The target is a PhoU domain-containing protein from Sphingomonadales.

Target sequence: MTKRIDETSASLCAAVADEIRHARDLIEGLATQLVSDERFVTDYLDALQAFDLIIQHMDESADLLGRVADGHDIAGALARIRLNVMQHRLNNALAGE

Starting antibody Fv, with heavy (H:) and light (L:) chains each numbered sequentially: VH: EVQLVESGGGLVKPGGSLRLSCAASGFTFSTHIMSWVRQTPEKRLEWVATILPKGEETYFPDSVQGRFTISRDNAKNSLYLQMNSLRAEDTAVYYCARAFVILGRDPSKSWGQGTTVTVSS VL: DIVMTQTPLSLSVTPGQPASISCKSSQSLDSEFGVLALNWYLQKPGQSPQLLIYLGEVRASGVPDRFSGSGSGTDFTLKISRVEAEDVGVYYCLQNSKLSLTFGGGTKVEIK

In silico complex, binder last:
């Protein structure tokens, strides 16, 4: 068994984290355009705050993959997630439930 | 780093006026909904005004409607509160605030340090 | 206007023990998009309020994992799993589901 397979997996995790950040940037760009439309803000304030929740999920997912790519242990990497619901779902997934 | 710095507070007589300022830095001020919030001597937090990112839409509670005006200068990253016809019950610490989390920015510095307004004869 | 009722008014906690603070809104804060437009703030003695939790459940940067927010509809809770001396101060909830903001009346947390 070679360490190159593990290094390839770490590189893939880092690359996927970057792709998530790219998609997050596109969504942030859309939200920025919408927030400049004050009628949209007045009528759809809850929708604008939903963009923030989506961005938080994306940022936490990318940061998690980055921590794994940097060699952090899985338990430690998961413990640093700030979204409690996401953290619990991921802990359950790893437990096989 | 995000900073919000209020200024312009002071002692004023009932019926007087003051203009508060807030200097913002470390974030894209022009895309943020901004608010003024005050803390009374009894430590209650009260909303005072909200202004949308372009500064065209503003919102106020009944207690200050018609007496206070909120404005912003996005080129100077500055927020303002013009307070007229001041009353004793307007005595408070006034905070410049980012009360709405939009665009996933670091929200940890949501409030300034405050500026004190005292209305007394 | 949405009225925010916060309980208890004060709370004395032995260090290392859990604490729970409740905030109740006069109307539902539920959203079609699953957003919980409720923030929690801590004002430590001599300081301005600082954000702990936003969107009902998201910890702000630098906030320890012993703080958690939960709730739905009209009932919201801030929990501190193990209270430490640095957690002393007044806690406030804020609803920001509307551009007209409203705050809870505050909960003073102290040790012992």
């Amino acid at each position: 068994m070679t360490k190159r397979i593990d290094e390839t997996s770490a590189s893939l995790c880092a690359a996927v984290a970057d792709e998530i950040r790219h998609a997050r940037d596109l969504i942030e760009g859309l939200a920025t355009q919408l927030v400049s439309d004050e009628r949209f803000v007045t009528d759809y304030l809850d929708a604008l705050q939903a963009f923030d929740l989506i961005i938080q999920h994306m940022d936490e997912s990318a940061d998690l993959l980055g921590r794994v790519a940097d060699g952090h242990d899985i338990a430690g990497a998961l413990a640093r997630i700030r979204l409690n619901v996401m953290q619990h779902r991921l802990n359950n997934a790893l437990a096989g439930e | 780093e995000v900073q919000l710095v209020e200024s312009g507070g002071g002692l004023v007589k009932p019926g007087g006026s003051l203009r508060l300022s807030c200097a913002a830095s470390g974030f894209t001020f022009s895309t943020h909904i901004m608010s003024w919030v005050r803390q009374t001597p009894e430590k209650r937090l009260e909303w005072v005004a909200t202004i949308l990112p372009k500064g065209e839409e503003t919102y106020f509670p009944d207690s200050v409607q018609g007496r206070f005006t909120i404005s912003r200068d996005n080129a100077k990253n500055s927020l303002y509160l013009q307070m007229n016809s001041l009353r004793a019950e307007d005595t408070a610490v006034y905070y410049c605030a980012r009360a709405f989390v939009i665009l996933g920015r670091d929200p940890s510095k949501s409030w300034g340090q405050g500026t004190t307004v005292t209305v007394s004869s | 206007d949405i009225v925010m009722t916060q309980t208890p008014l004060s709370l004395s906690v032995t260090p290392g023990q859990p604490a729970s603070i409740s905030c109740k809104s006069s109307q539902s804060l539920d959203s079609e998009f699953g957003v919980l437009a409720l923030n929690w703030y801590l004002q430590k003695p001599g300081q301005s309020p600082q954000l702990l939790i936003y969107l009902g459940e998201v910890r702000a940067s630098g906030v320890p994992d012993r703080f958690s927010g939960s709730g739905s509809g009209t009932d919201f809770t801030l929990k501190i799993s193990r209270v430490e001396a640095e957690d002393v101060g007044v806690y406030y909830c804020l609803q920001n589901s509307k551009l007209s903001l409203t705050f809870g009346g505050g909960t003073k947390v102290e040790i012992k």

All structures and outcomes here are model predictions, not experimental results.

## Round 1: L:57

With valine in place of L:Glu57, we'd expect binding on par with the starting design, our first reference. Both side chains only graze the target's Arg82, Leu83 and Asn84 (target residues carry no prefix). The charge seems to contribute little here, and the reference stays.

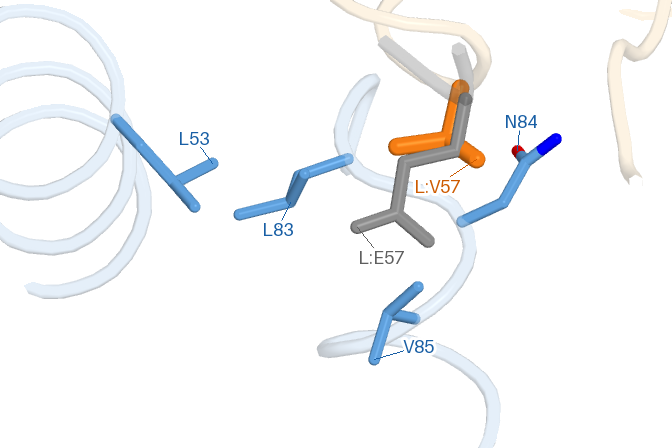
Valine in place of L:Glu57 near Leu83 and Asn84, with the old side chain gray, the new one orange and target residues blue. Dashes in these pictures mark polar contacts in a single prediction; a bond that most other predictions lack is treated as absent in the text.

## Round 2: H:54, H:103, L:59

Asparagine in place of H:Lys54, threonine in place of H:Leu103 and tryptophan in place of L:Arg59 leave predicted affinity as is. Position H:54 loses Ser36, and H:103 loses its backbone hydrogen bond to Asp52. The tryptophan trades a hydrogen bond to Asn84 for packing against Arg82 and Asn84, which may compensate.

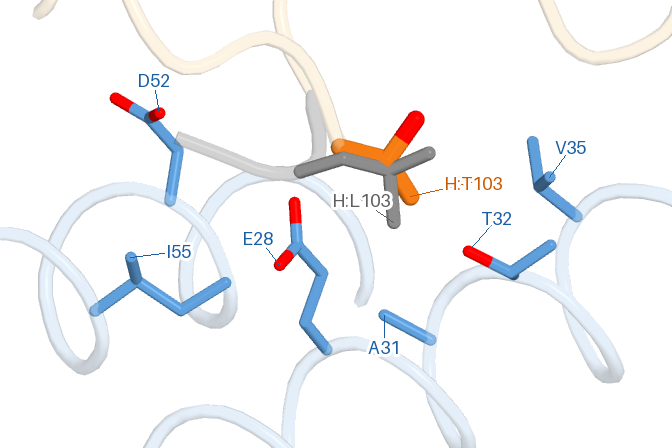
Threonine in place of H:Leu103, with Ala31, Thr32 and Asp52.

## Round 3: H:52, L:96, L:97

The change to tyrosine in place of H:Leu52, leucine in place of L:Asn96 and tyrosine in place of L:Ser97 is computed to be neutral. H:Tyr52 adds a hydrogen bond to Thr42, while one between L:Ser31 and Asp46 disappears. L:96 bonds to Gln49 through its backbone, so leucine keeps that link, and L:97 stays peripheral.

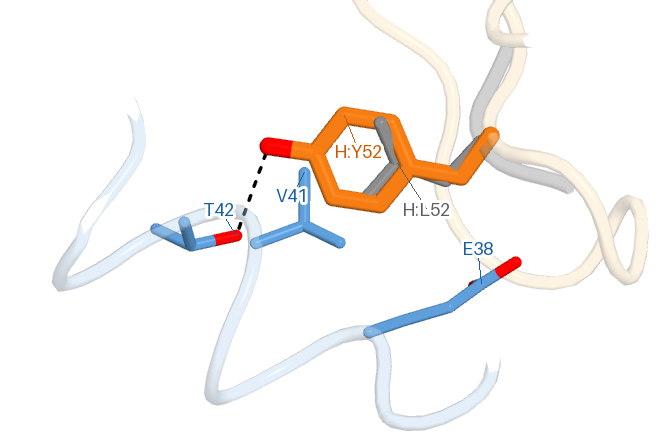
Tyrosine in place of H:Leu52, with Glu38, Val41 and Thr42.

## Round 4: L:54

For asparagine in place of L:Tyr54, expected binding matches the reference. The shorter side chain gives up this framework position's hydrogen bond to Gln56, while L:Val58 comes to rest against that residue. The bond appears dispensable.

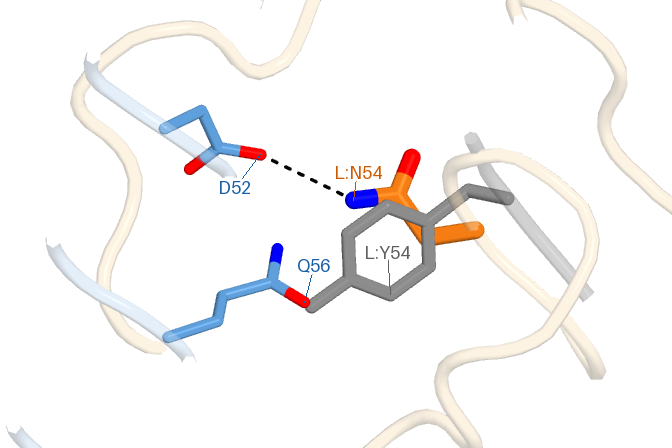
Asparagine in place of L:Tyr54, with Asp52 and Gln56.

## Round 5: H:103, L:33, L:98

Valine in place of H:Leu103, threonine in place of L:Phe33 and tyrosine in place of L:Lys98 weaken predicted affinity. The phenylalanine ring covers Asp46, Ala47 and Ala50, whereas threonine reaches only Ala47. H:Val103 loses the Asp52 bond, and L:98 remains marginal. Round 2 tolerates a similar loss at H:103, so the missing ring is the likelier cause, though it is not isolated.

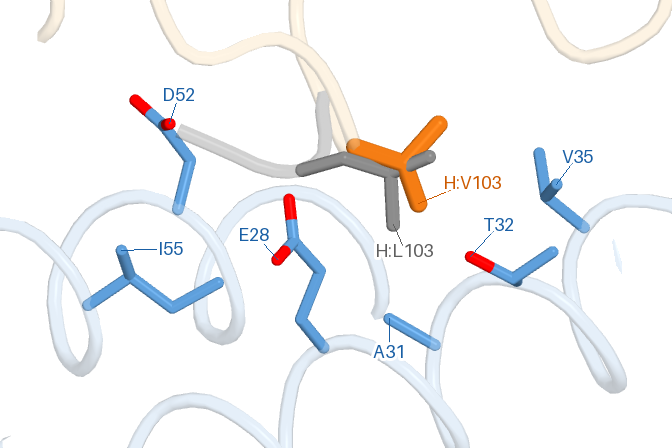
Valine in place of H:Leu103, with Ala31, Thr32 and Asp52.

## Round 6: H:102

Leucine in place of H:Ile102 is predicted to help binding. This CDR-H3 position keeps its backbone hydrogen bond to Asp52 and now also meets Val35 and Leu48. Leucine branches farther from the backbone than isoleucine, which may let the loop settle against this hydrophobic patch. Elsewhere, L:Arg59 gains a backbone bond with Arg82. This design becomes the reference.

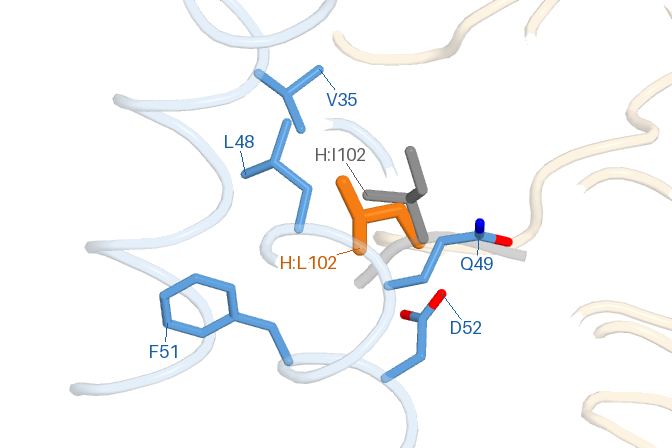
Leucine in place of H:Ile102, with Val35, Leu48 and Asp52.

## Round 7: H:54, H:56, L:33

With tyrosine in place of H:Lys54, arginine in place of H:Glu56 and leucine in place of L:Phe33, we'd expect weaker binding. The arginine turns a like-charge encounter with Glu38 into a salt bridge, and L:Leu33 still covers Ala47 and Ala50. However, H:Tyr54 loses its hold on Ser36 and Glu38, and H:Leu103 leaves Ala31 and Thr32. These losses may outweigh the salt bridge, and the reference stays.

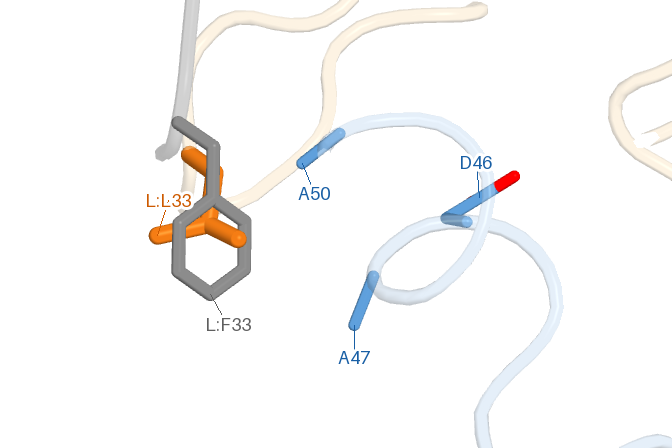
Leucine in place of L:Phe33, with Asp46, Ala47 and Ala50.

## Round 8: H:33, H:100, H:103

Phenylalanine in place of H:Ile33, threonine in place of H:Phe100 and tyrosine in place of H:Leu103 leave modelled affinity about the same. H:Phe33 gains packing against Val41, but the small threonine largely lets go of Leu45. The tyrosine exchanges contact with Ala31, Thr32 and Val35 for a backbone bond to Asp52. Gains and losses plausibly cancel.

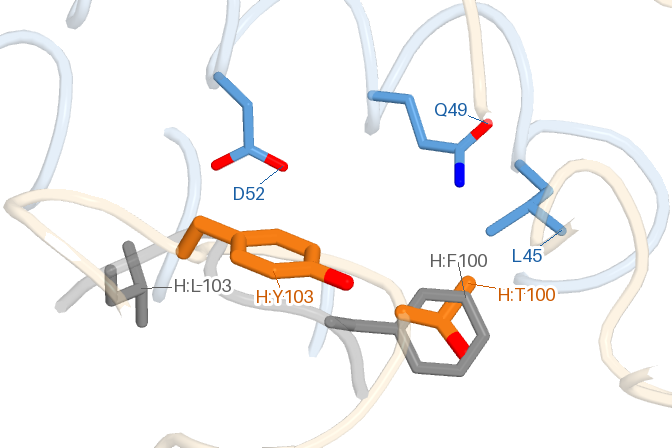
Tyrosine in place of H:Leu103 and threonine in place of H:Phe100 near Leu45, Gln49 and Asp52, with the old binder laid onto the new pose.

## Round 9: H:54

Asparagine in place of H:Lys54, by itself, is predicted to be neutral. Contact with Ser36 goes, but the packing and backbone bond to Glu38 remain. The lysine's charge therefore seems unnecessary, even beside an acidic residue.

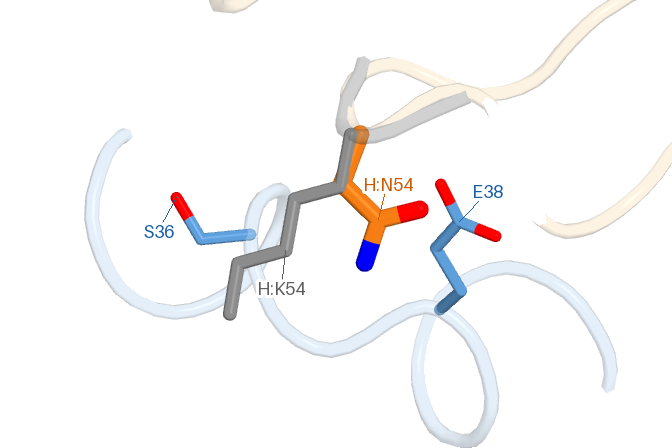
Asparagine in place of H:Lys54, with Ser36 and Glu38.

## Round 10: H:53, H:56, H:57

For threonine in place of H:Pro53, lysine in place of H:Glu56 and arginine in place of H:Glu57, we'd expect stronger binding. Proline hardly engages the target, whereas threonine lies against Val35 and hydrogen-bonds to its backbone. Removing both glutamates probably eases repulsion as CDR-H2 wraps Glu38, and their backbone bonds to it survive. H:Arg57 also bonds to Thr42, though it sits near the like-charged Arg39. No swap can be credited alone, and all three enter the new reference.

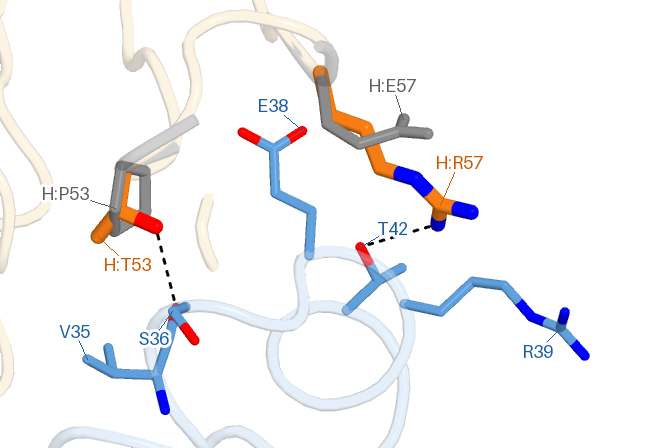
Arginine in place of H:Glu57 and threonine in place of H:Pro53, with Val35, Glu38, Arg39 and Thr42.

## Round 11: H:54, H:101, L:37

Glycine in place of H:Lys54, glycine in place of H:Val101 and asparagine in place of L:Ala37 leave predicted affinity unchanged. H:Gly54 keeps the Glu38 bond, which needs no side chain. H:101 loses its packing against Val35 and Leu48 but gains a backbone bond to Gln49, perhaps in compensation. L:Asn37 only brushes Asp46 and Gln49.

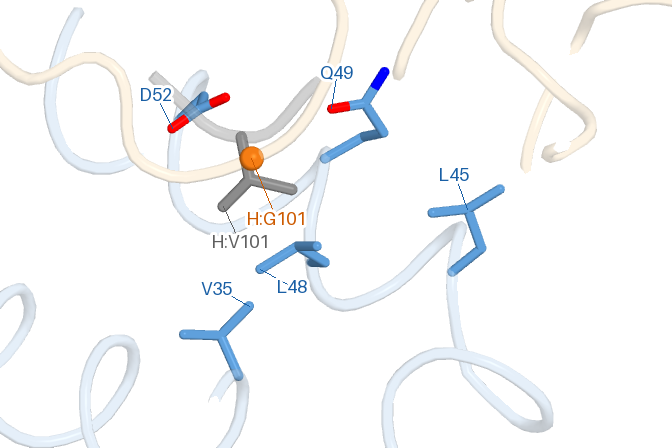
Glycine in place of H:Val101, with Val35, Leu48 and Gln49.

## Round 12: L:59

Glutamine in place of L:Arg59 is predicted to hurt binding. The arginine lies along Arg82, and the residue hydrogen-bonds with both Ile81 and Arg82 in a target loop. Glutamine keeps only faint contact there. Since tryptophan is tolerated in round 2, with other swaps and an earlier reference, reaching this loop may matter more than charge. The arginine stays.

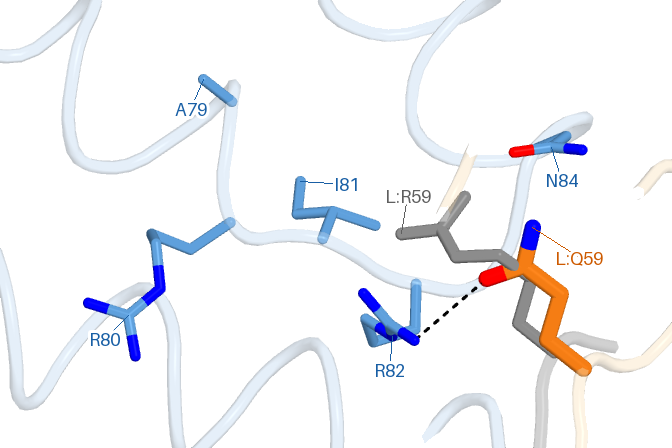
Glutamine in place of L:Arg59, with Ile81, Arg82 and Asn84.

## Round 13: H:101, L:32, L:37

With glycine in place of H:Val101, proline in place of L:Glu32 and asparagine in place of L:Ala37, we'd expect binding level with the reference. Glycine again gives up Val35 and Leu48, and L:32 makes no lasting contact either way. This time L:Asn37 hydrogen-bonds to Asp46 and Gln49, possibly offsetting the lost packing.

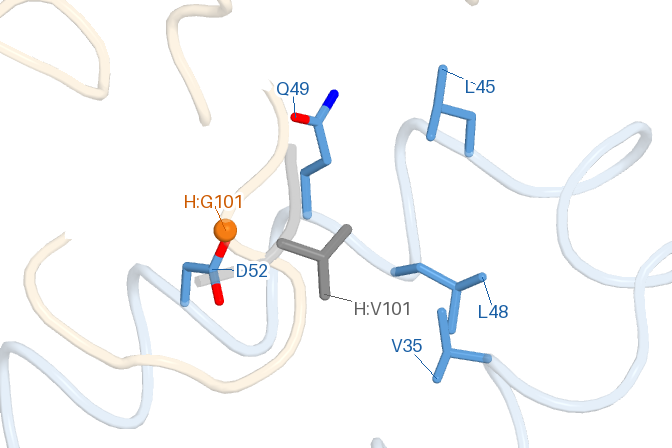
Glycine in place of H:Val101, with Val35, Leu48 and Asp52.

## Round 14: L:96

Isoleucine in place of L:Asn96 leaves computed affinity as is. As in round 3, the backbone bond to Gln49 survives a hydrophobic replacement, suggesting that this side chain contributes little.

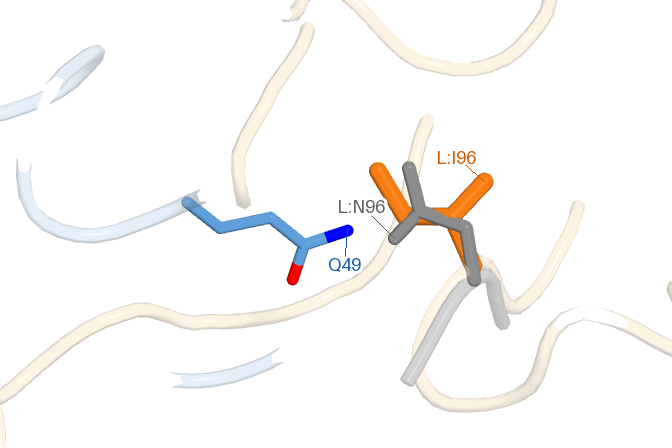
Isoleucine in place of L:Asn96, with Gln49.

## Round 15: L:33, L:59, L:60

The change to leucine in place of L:Phe33, glutamine in place of L:Arg59 and glycine in place of L:Ala60 is expected to hurt binding. Leucine loses Asp46, glutamine again releases Ile81 and Arg82, and glycine drops a faint contact with Arg82. L:Glu57 also leaves Val85. The glutamine is unfavorable alone in round 12, so it could account for this result.

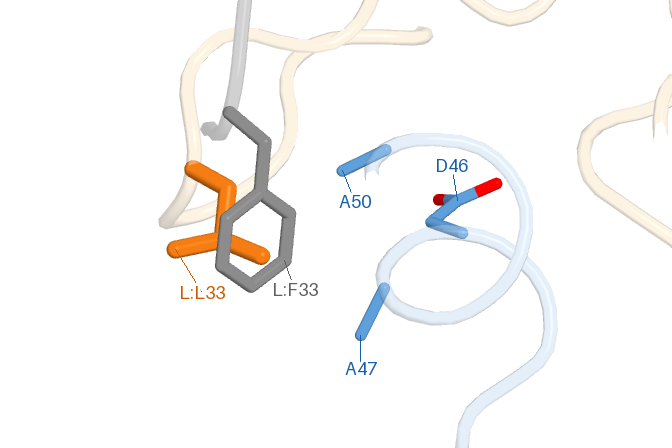
Leucine in place of L:Phe33, with Asp46, Ala47 and Ala50.

## Round 16: H:53

For arginine in place of H:Thr53, we'd expect weaker binding. It still touches Val35 and adds Ser36, but its hydrogen bond goes to the backbone of Thr32 instead of Val35. Nearby, H:Thr31 and H:Ile33 lose their packing. The long side chain may fit poorly so close to the helix, and the threonine stays.

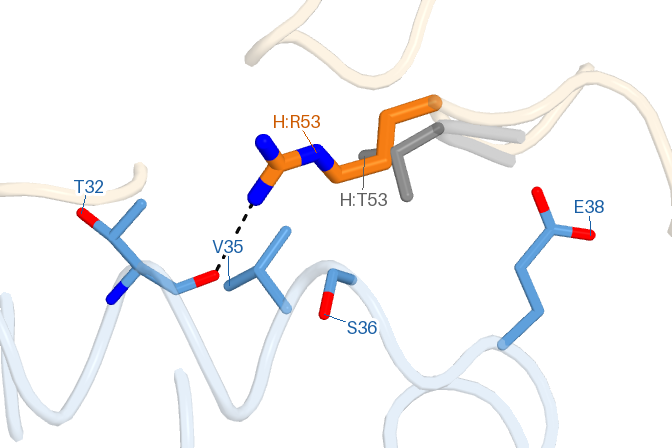
Arginine in place of H:Thr53, with Thr32, Val35 and Ser36.

## Round 17: H:31, H:33, H:53

Serine in place of H:Thr31, leucine in place of H:Ile33 and serine in place of H:Thr53 leave predicted affinity about the same. Both serines pack less, and the leucine contacts Val41 instead of Val35. H:Ser53 keeps the bond to the Val35 backbone, consistent with a small hydroxyl side chain being enough.

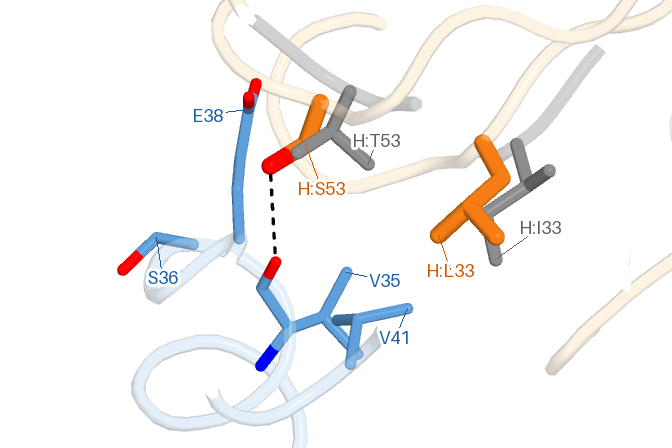
Serine in place of H:Thr53 and leucine in place of H:Ile33, with Val35 and Val41.

## Round 18: H:104, L:55, L:96

Histidine in place of H:Gly104, lysine in place of L:Leu55 and histidine in place of L:Asn96 are predicted to hurt binding. All three add hydrogen bonds: H:His104 to Asp52, L:Lys55 to Asp52 and Gln56, and L:His96 to Gln49. Yet L:55 loses its hydrophobic contact with Leu53, and H:Leu103 leaves Arg24 and Glu28. Burying polar groups costs hydration, which the new bonds may not repay, though no single swap is isolated.

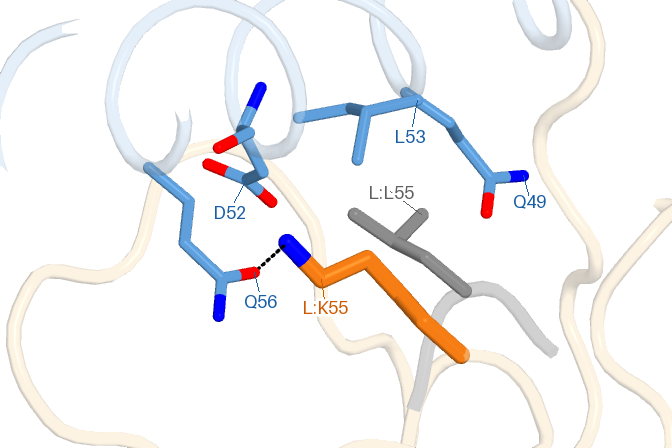
Lysine in place of L:Leu55, with Asp52, Leu53 and Gln56.

## What the target wants

The best design is the round 10 reference, carrying H:Thr53, H:Lys56, H:Arg57 and H:Leu102. It is predicted to bind far better than the start, with a confidently modelled interface.

Final sequences: VH: EVQLVESGGGLVKPGGSLRLSCAASGFTFSTHIMSWVRQTPEKRLEWVATILTKGKRTYFPDSVQGRFTISRDNAKNSLYLQMNSLRAEDTAVYYCARAFVLLGRDPSKSWGQGTTVTVSS VL: DIVMTQTPLSLSVTPGQPASISCKSSQSLDSEFGVLALNWYLQKPGQSPQLLIYLGEVRASGVPDRFSGSGSGTDFTLKISRVEAEDVGVYYCLQNSKLSLTFGGGTKVEIK

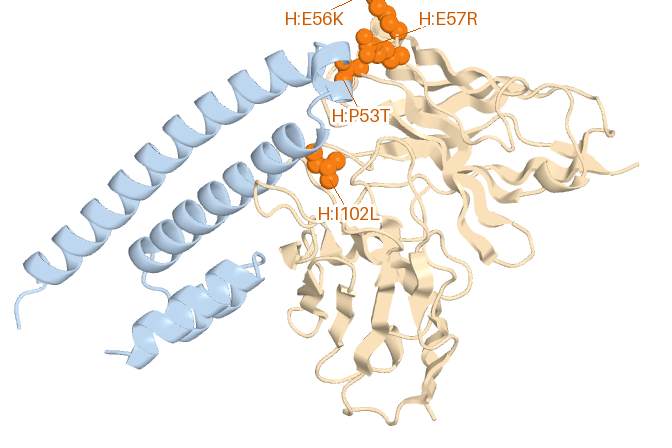
The final complex, with the target pale blue, the binder pale orange and side chains that differ from the start as orange spheres.

The predictions favor a CDR-H2 that holds Glu38 through the backbone of H:54 to H:57, with basic rather than acidic side chains at H:56 and H:57. That charge preference is inferred from combined swaps. At H:53 they favor threonine or serine bonding to the Val35 backbone, and disfavor arginine.

In CDR-H3 they favor leucine over isoleucine at H:102. The benefit may lie in how the whole loop sits, since in the final model H:Val101 covers Val35 and Leu48 while H:102 and H:103 bond to Asp52 through their backbones. H:Phe100 covers Leu45, and H:Arg105 pairs with Glu28.

On the light chain, they favor arginine over glutamine at L:59, against Ile81 and Arg82. More tentatively, since these positions change only alongside others, they favor a ring at L:33 over Ala47 and Ala50, and a hydrophobic L:55 against Leu53. Single swaps at H:54, L:54, L:57 and L:96 are tolerated. Avoid assuming that an extra hydrogen bond or salt bridge will improve predicted binding when packing is lost along the way.